# A nanobody against a PBP domain-containing protein

The target is a PBP domain-containing protein from Gammaproteobacteria. The site addressed by the nanobody (VHH) consists mostly of loops, with a small contribution from a helix.

Target sequence: MERVRFIIFCLICQLSPLSQAVELIAHPSVPVDTLSATAARNIFTMRTLYWPSGRPIKVFVLSDENALHQQFSKTSLHVFPYKLRRIWDRNIYSGTGEAPITVDSEEEMLKAISSSPGAIGYANKGNDNVRIIKID

Starting nanobody: EVKLVESGGGLVQPGGSLRLSCAASGFTFSRYAMGWYRQTPGKQRDLVADITSGGYAFYGDSVKGRFTISRDNTKNTVYLQMNSLKPEDTAVYYCAALPQTMDGAAYWGQGTQVTVSS

Predicted complex (target, then binder):
């Protein structure tokens, strides 16, 4: 009875970290507070290139194999990571567009976002040097 | 009704200064990023400077070091101090309240003419 209740409780605790949302983070200069899933997808697929102010959007991503990237792509953008890569590769190869800037770690993501005006990316947890953008 | 009213434009000689003001009403000014834009005939409006609700300012390359954007949330007013004016700065200057989302629309003033000529 007690051991079975403890095991069930521990399983619920294990599931709680899996339910945490990835945070969309931006440089303090970014003028918007909220993005729809569609708007976020347009930004990260490089279809939307400018903030409403007219300032260029600088998009930072982690590698395709990174677990945080895969979670962000699937749960926040509703796009499989291979589709994002395909879109970016087509943009570069055809010469008709750009790809996001890839950073090596979440620490480098936070550093890049905090130091780059107009920048947007994602993290498990923001810090005092970046803005959190709500996805609804 | 949202209203943005620009003032302070005029004729000035090269090297001179002007201070533009934009009085805002009809929305919660302190929550909006504000911008100054300029337009010459036949061209699209160009970003001159913007300032976030928290006071973070950004400038176009052609005006860095010469222009200063600021805001006074108690007066619902955004300012553009323009120093060392050049003939290339001649344009209609527009104040804008920037949307808080990508899907929102900006609110625009009617513009004020700035002419830099000897």
């Amino acid at each position: 009875m007690e051991r079975v209740r403890f095991i069930i409780f521990c399983l619920i605790c294990q599931l709680s970290p899996l339910s945490q949302a990835v945070e969309l983070i931006a440089h303090p200069s970014v003028p918007v507070d909220t993005l729809s899933a569609t708007a976020a997808r347009n930004i990260f697929t490089m279809r939307t290139l400018y903030w409403p102010s007219g300032r260029p959007i600088k998009v930072f991503v982690l590698s395709d194999e990174n677990a945080l990237h895969q979670q962000f792509s699937k749960t926040s953008l509703h796009v499989f990571p291979y589709k994002l890569r395909r879109i970016w590769d087509r943009n570069i190869y055809s010469g008709t567009g750009e790809a996001p800037i890839t950073v090596d770690s979440e620490e480098e993501m936070l550093k890049a976002i905090s130091s780059s005006p107009g920048a947007i990316g994602y993290a498990n947890k923001g810090n005092d040097n970046v803005r959190i953008i709500k996805i609804d | 009704e949202v209203k943005l009213v620009e003032s302070g434009g005029g004729l000035v000689q090269p090297g001179g200064s002007l201070r533009l003001s934009c009085a805002a009403s009809g929305f919660t000014f302190s929550r909006y990023a504000m911008g100054w834009y300029r337009q010459t005939p036949g061209k699209q409006r160009d970003l001159v400077a913007d300032i976030t609700s928290g006071g973070y300012a950004f400038y176009g390359d052609s005006v860095k070091g010469r222009f200063t954007i600021s805001r006074d949330n108690t007066k619902n007013t955004v300012y553009l101090q323009m120093n060392s004016l050049k003939p290339e700065d001649t344009a209609v200057y527009y104040c804008a309240a920037l949307p808080q989302t990508m899907d929102g629309a900006a609110y625009w003033g009617q513009g004020t003419q700035v002419t830099v000529s000897s």

On the target, the site takes in the loop from His27 to Leu35, helical residues Ala39 and Ile43, loop residues between Thr48 and Ile57, and Pro117. Numbering is sequential along each chain and follows no antibody scheme.

All structures and binding effects here are computed, and only experiments could confirm them. Each mutant carries one substitution in the nanobody and is compared with the current lead, the best design up to that point.

## The CDR3 loop

What happens when M102S puts a serine in place of the methionine in CDR3?

Result: The mutant ranks lower than the starting design. The binder's Met102 nestles against the target's Leu35, Ala39, Trp51 and Pro52, whereas serine only grazes Val32, Thr34, Leu35, Ala39 and Pro52. A short polar side chain probably leaves this hydrophobic patch poorly covered.

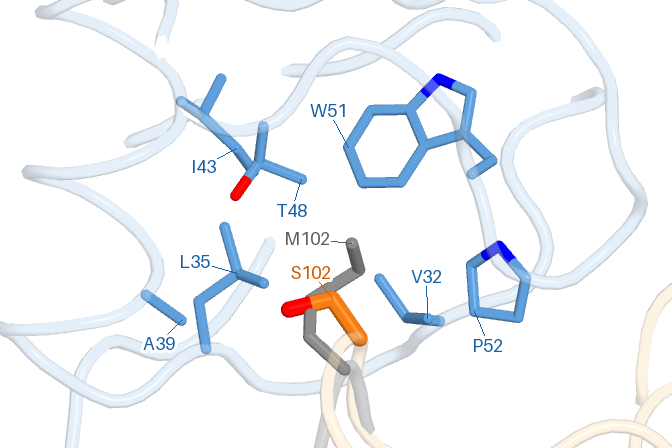
M102S near target Leu35, Ala39, Trp51 and Pro52, with the old side chain in gray, the new one in orange and target residues in blue. These views use one predicted model apiece and draw its polar contacts as dashes; the text goes by what most predictions agree on, which may be fewer bonds.

How does P99L, in the same loop, fare?

Result: It ranks far lower. The binder's Pro99 rests on target Pro52, but leucine gives up that contact and merely brushes Pro31. Binder Gln100 gains contacts with target Asp33 and Thr34, while binder Phe58 and Met102 lose target Pro117 and Ala39, respectively. Proline restricts the backbone, so these scattered changes suggest that it helps set the shape of CDR3.

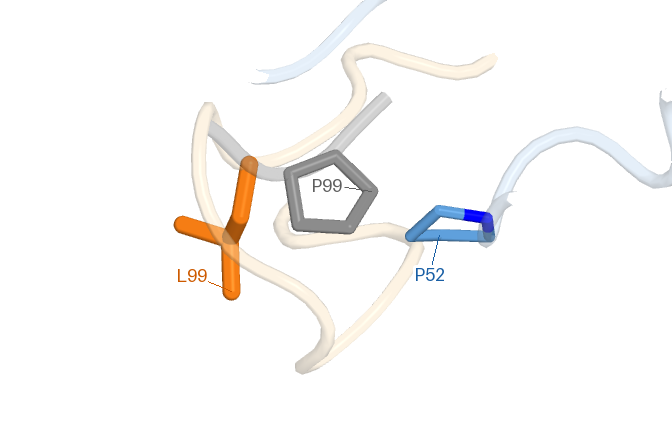
P99L beside target Pro52.

Does removing a methyl group through T101S matter?

Result: The ranking is essentially unchanged, and threonine stays. Either residue at binder position 101 only skims the target's Val32, Thr34 and Pro52, so the methyl group appears to contribute little.

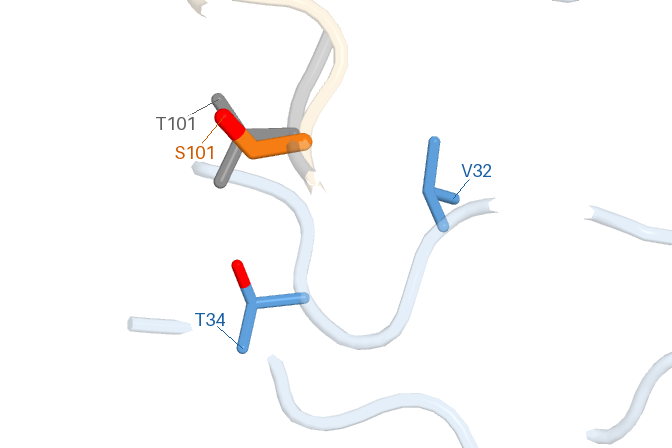
T101S with target Val32 and Thr34.

What does a positive charge, introduced by Q100R, do?

Result: This mutant ranks higher and becomes the current lead. The binder's Gln100 makes a backbone-to-backbone hydrogen bond with target Asp33. Arginine preserves that bond and also lies against Asp33. Its long, positively charged side chain is a plausible match for the acidic residue.

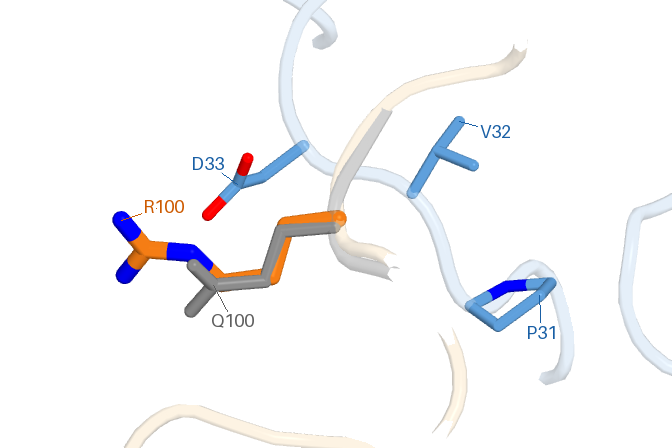
Q100R with target Pro31, Val32 and Asp33.

## CDR2 and CDR3 along the target's loops

What follows when Y56F takes the hydroxyl off a CDR2 tyrosine?

Result: The mutant ranks about level with the current lead and is not kept. The binder's Tyr56 lies across target His27, Pro28 and Ser29, and phenylalanine retains the first two of these contacts. The hydroxyl and the contact with Ser29 seem dispensable.

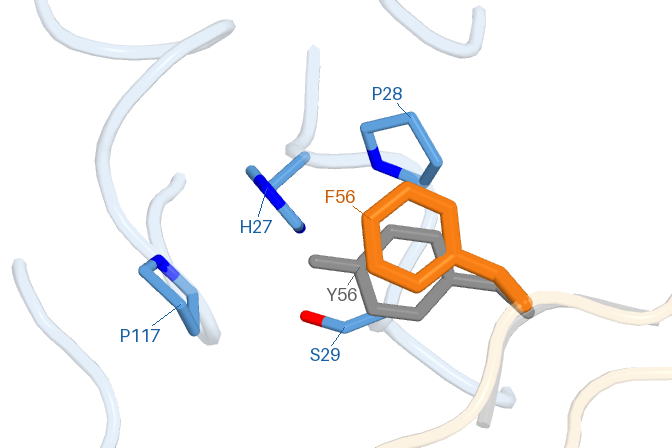
Y56F near target His27, Pro28, Ser29 and Pro117.

How does the design respond to L98I, which moves a side-chain branch in CDR3?

Result: It ranks higher, so the current lead now carries both L98I and Q100R. Where leucine meets only the target's Ser53, isoleucine reaches Pro31, Pro52 and Ser53. Binder Phe58 also picks up target Ser29. Branching closer to the backbone may let this side chain fit against both target loops at once.

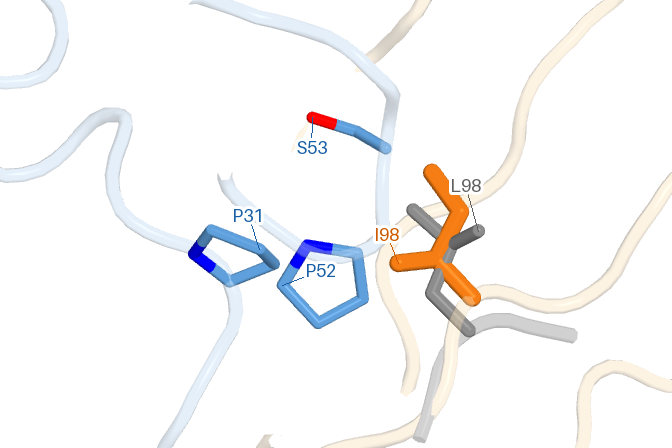
L98I among target Pro31, Pro52 and Ser53.

What does P99L do with Ile98 and Arg100 as its neighbours in the binder?

Result: The mutant ranks lower. Leucine again trades the contact with target Pro52 for a glancing one with Pro31. Binder Ile98 loses target Pro31, and binder Phe58 loses target Ser29 and Pro117. New CDR2 contacts with the target's Ser53, Arg55 and Pro56 evidently do not compensate, which supports a structural role for the proline.

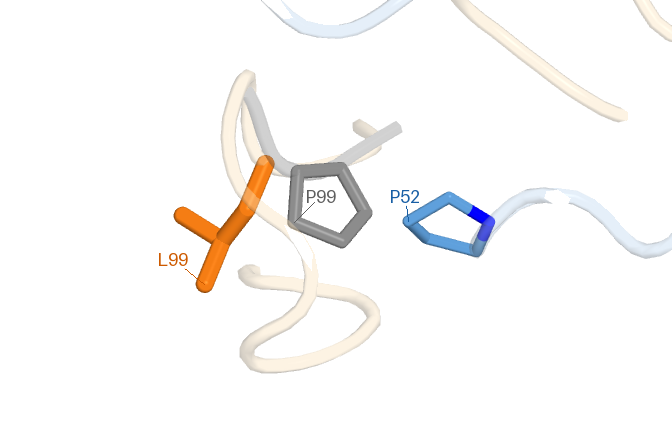
P99L and target Pro52.

Does A105N, farther along CDR3, change anything?

Result: The rank holds about steady, and alanine is retained. Neither residue makes a lasting contact with the target, so the added amide probably has no partner across the interface.

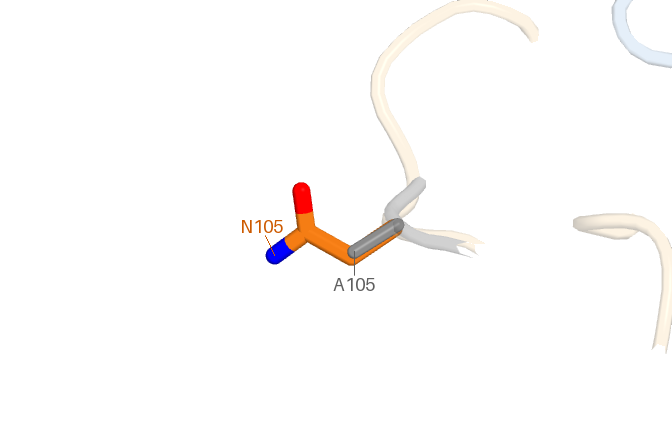
A105N, with no target residue close enough to be drawn.

What is the effect of neutralizing a CDR2 charge with D50Q?

Result: The mutant ranks about the same, and the current lead stands. The binder's Asp50 forms a salt bridge with target Arg55. Glutamine instead hydrogen-bonds to the backbone of target Ser29 and leans on Pro31.

Elsewhere, binder Phe58 exchanges target Pro117 for Pro28, and binder Arg100 adds a backbone hydrogen bond with target Thr34. Binder Tyr37 loses its hydrogen bond to target Ser53, and binder Thr52 parts from target Ser29. The gains and losses appear to cancel.

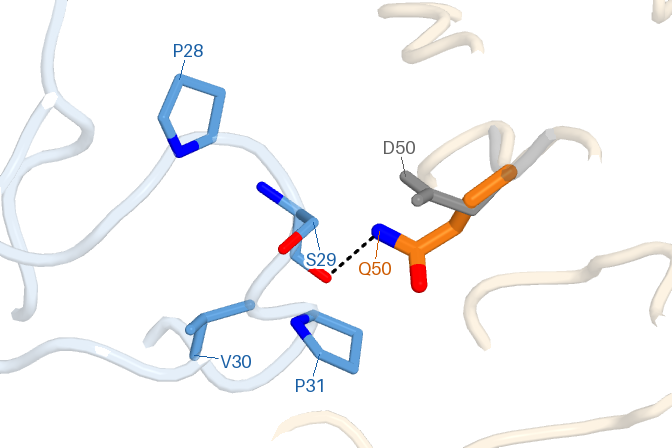
D50Q near target Pro28, Ser29, Val30 and Pro31, with the old binder laid onto the new pose.

What if R100Q returns glutamine to CDR3?

Result: The reversal ranks lower, so arginine remains. In the current lead, binder Arg100 both lies against target Asp33 and forms a salt bridge with it. Glutamine keeps only the backbone hydrogen bond. The comparisons in both directions thus point to a benefit from the arginine side chain itself.

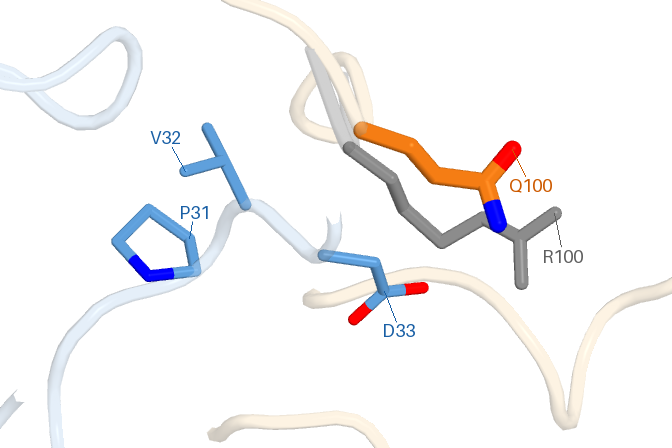
R100Q beside target Pro31, Val32 and Asp33.

How does T52H, which brings an imidazole ring into CDR2, compare?

Result: It ranks roughly even with the current lead and is not carried forward. Histidine keeps threonine's contact with target Ser29, and also touches Pro28 and hydrogen-bonds to its backbone. However, binder Phe58 loses target Ser29 and Pro117, and binder Met102 loses target Ala39, which may offset the local gain.

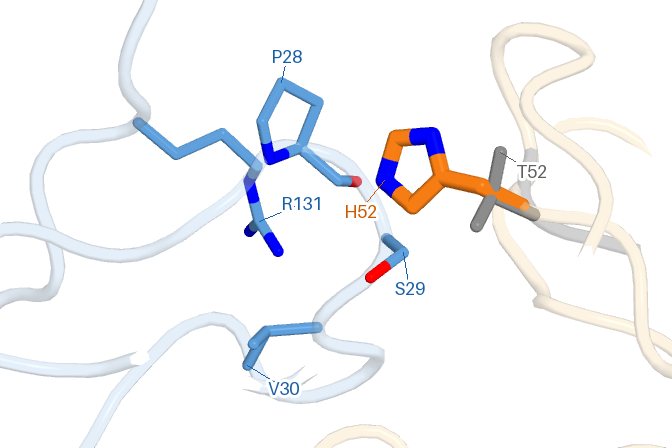
T52H with target Pro28, Ser29, Val30 and Arg131.

## The hydrophobic patch around target Trp51

What comes of M102V, which offers this patch a short, branched side chain?

Result: Valine ranks lower. In the current lead, binder Met102 contacts the target's Leu35, Ala39, Ile43, Trp51 and Pro52. Valine misses Ile43 and Pro52, and binder Phe58 loses target Ser29. Hydrophobic character without sufficient reach seems inadequate here.

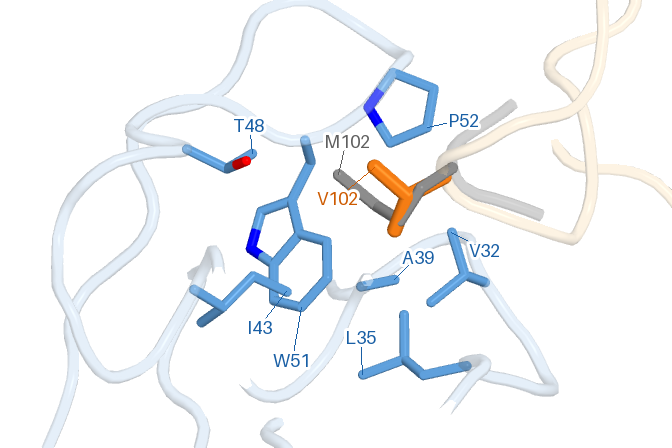
M102V facing target Leu35, Ala39, Ile43, Trp51 and Pro52.

And how does M102L, at the same position, turn out?

Result: This mutant also ranks lower, and methionine stays. Leucine keeps all of methionine's partners and adds target Thr48, so the contacts alone do not explain the outcome. One possibility is that the flexible, unbranched methionine follows the surface more comfortably than a branched side chain can.

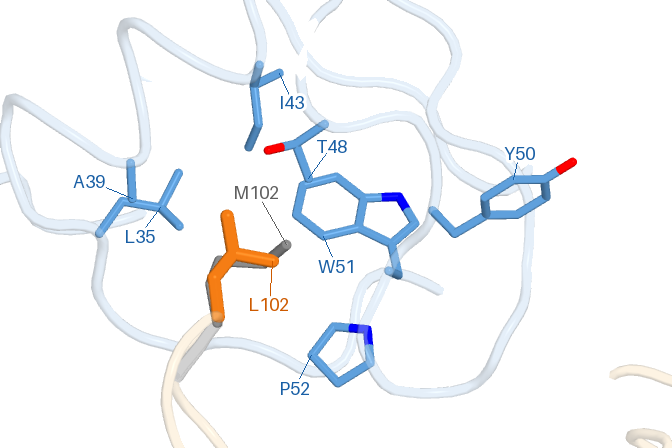
M102L among target Leu35, Ala39, Ile43, Thr48, Trp51 and Pro52.

## The CDR2 face and the CDR3 proline

What happens when F58S exchanges an aromatic ring in CDR2 for a small polar group?

Result: The mutant ranks higher, and F58S joins L98I and Q100R in the current lead. The binder's Phe58 touches target His27, Ser29, Arg55 and Pro117, and its backbone hydrogen-bonds to Arg55. Serine keeps only the packing and the backbone bond with Arg55.

The lost contacts do not by themselves account for a gain. The ring's partners shift in several earlier mutants, so it may fit awkwardly, and a smaller residue could let CDR2 settle more easily.

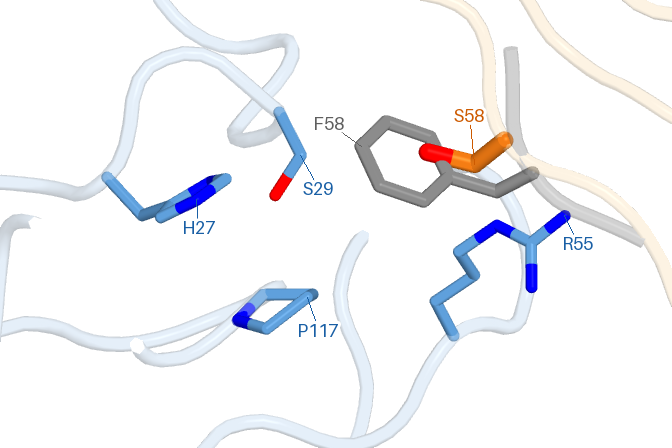
F58S near target His27, Ser29, Arg55 and Pro117.

Where does Y56L, an aromatic-to-aliphatic substitution, place the design?

Result: It ranks lower than the current lead. Leucine still meets target Pro28 and Ser29 but loses His27, and binder Ala33 comes away from target Pro31. Since phenylalanine keeps His27 and is tolerated, the aromatic ring is probably the useful part of the binder's Tyr56.

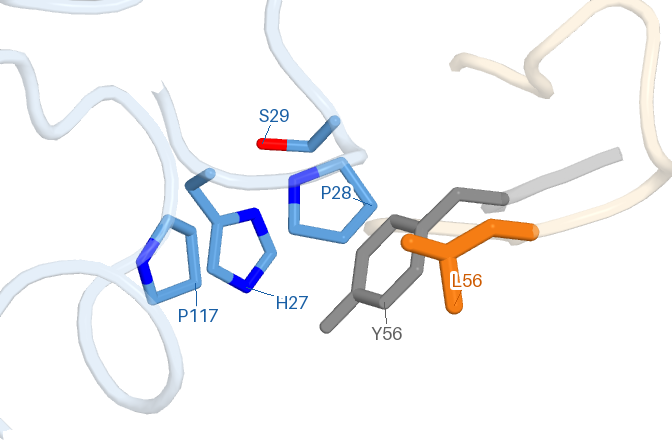
Y56L with target His27, Pro28, Ser29 and Pro117.

How does the ranking respond when T52I makes a CDR2 side chain nonpolar?

Result: Isoleucine ranks lower. Both residues sit against target Ser29, and binder Leu47 even gains target Ser53, so the contacts offer no clear cause. With threonine and histidine performing alike, this position may prefer a side chain capable of hydrogen bonding.

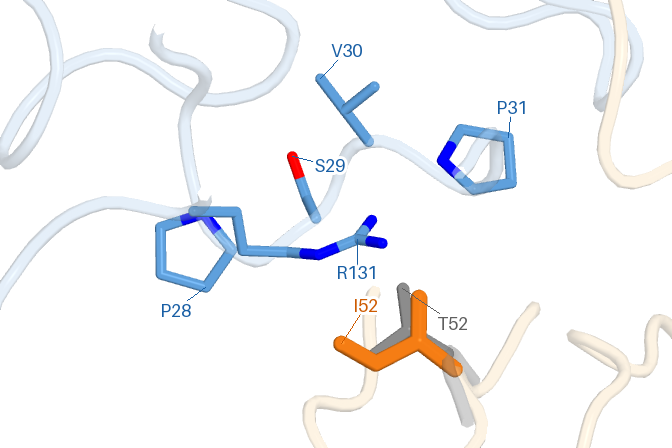
T52I near target Pro28, Ser29, Val30 and Pro31.

What does D50W do in placing an indole ring in CDR2?

Result: The mutant ranks far lower. Tryptophan hydrogen-bonds to the backbone of target Ser29 and presses against Ser53 and Arg55, but the salt bridge to Arg55 is gone. Glutamine gives up that bridge at little cost in an earlier lead, so charge is unlikely to be the whole explanation. The ring's bulk probably suits this polar spot poorly.

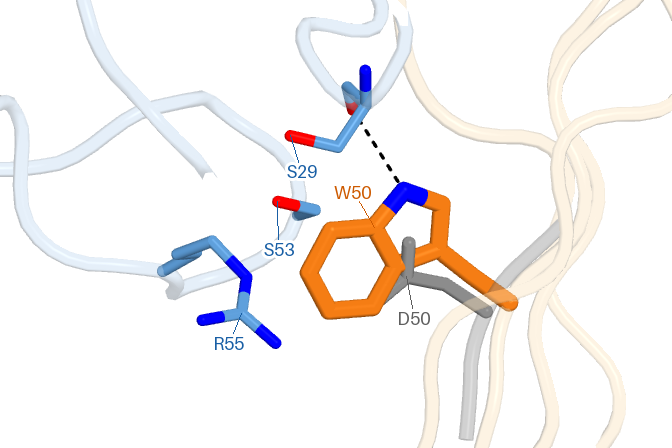
D50W with target Ser29, Ser53 and Arg55.

How does valine compare with the CDR3 proline in P99V?

Result: The substitution ranks lower. Valine rests on target Pro52 just as proline does, so no lost contact explains the drop. Taken with the leucine mutants, this suggests that proline's constraint on the backbone matters in addition to its packing.

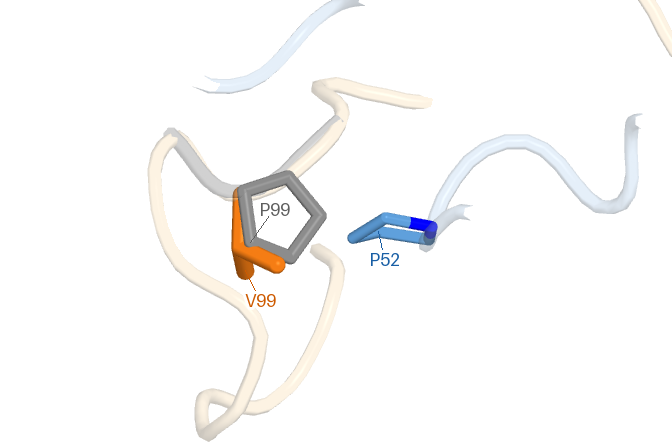
P99V next to target Pro52.

## The whole interface

The best design of the series carries F58S, L98I and Q100R. It ranks far higher than the starting nanobody, and its interface is predicted with confidence.

Final nanobody: EVKLVESGGGLVQPGGSLRLSCAASGFTFSRYAMGWYRQTPGKQRDLVADITSGGYASYGDSVKGRFTISRDNTKNTVYLQMNSLKPEDTAVYYCAAIPRTMDGAAYWGQGTQVTVSS

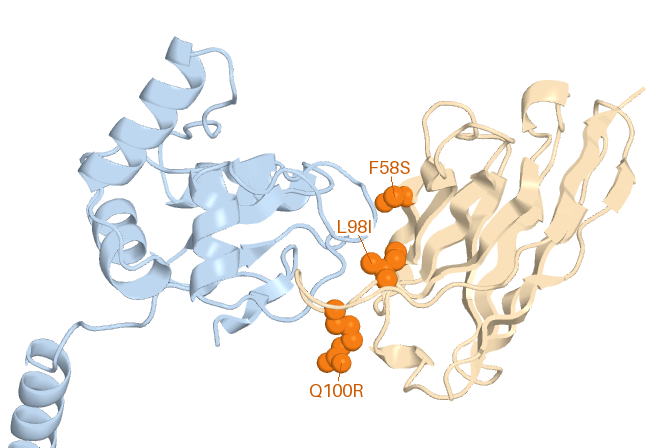
The final complex, with the target in pale blue, the binder in pale orange and the side chains that differ from the start as orange spheres.

What does this target want from a binder?

In CDR3, the predictions favor isoleucine at 98 to span target Pro31, Pro52 and Ser53, and proline at 99 against Pro52. They also favor arginine at 100 to pair with target Asp33, and a long, flexible methionine at 102 for the hydrophobic patch formed by Leu35, Ala39, Ile43, Trp51 and Pro52.

In CDR2, they favor an aromatic ring at 56 over target His27 and Pro28, a small serine at 58 beside target Arg55, and polar residues at 50 and 52. Binder Ala33, Tyr37 and Leu47 add modelled contacts but are not varied, while the substitutions at 101 and 105 make little difference.

For predicted binding, the changes to avoid in the binder are replacing Pro99, shortening or branching Met102, returning Arg100 to glutamine, removing the ring at 56, and placing tryptophan at 50 or isoleucine at 52. How well a side chain fits appears to matter more than how many target residues it touches.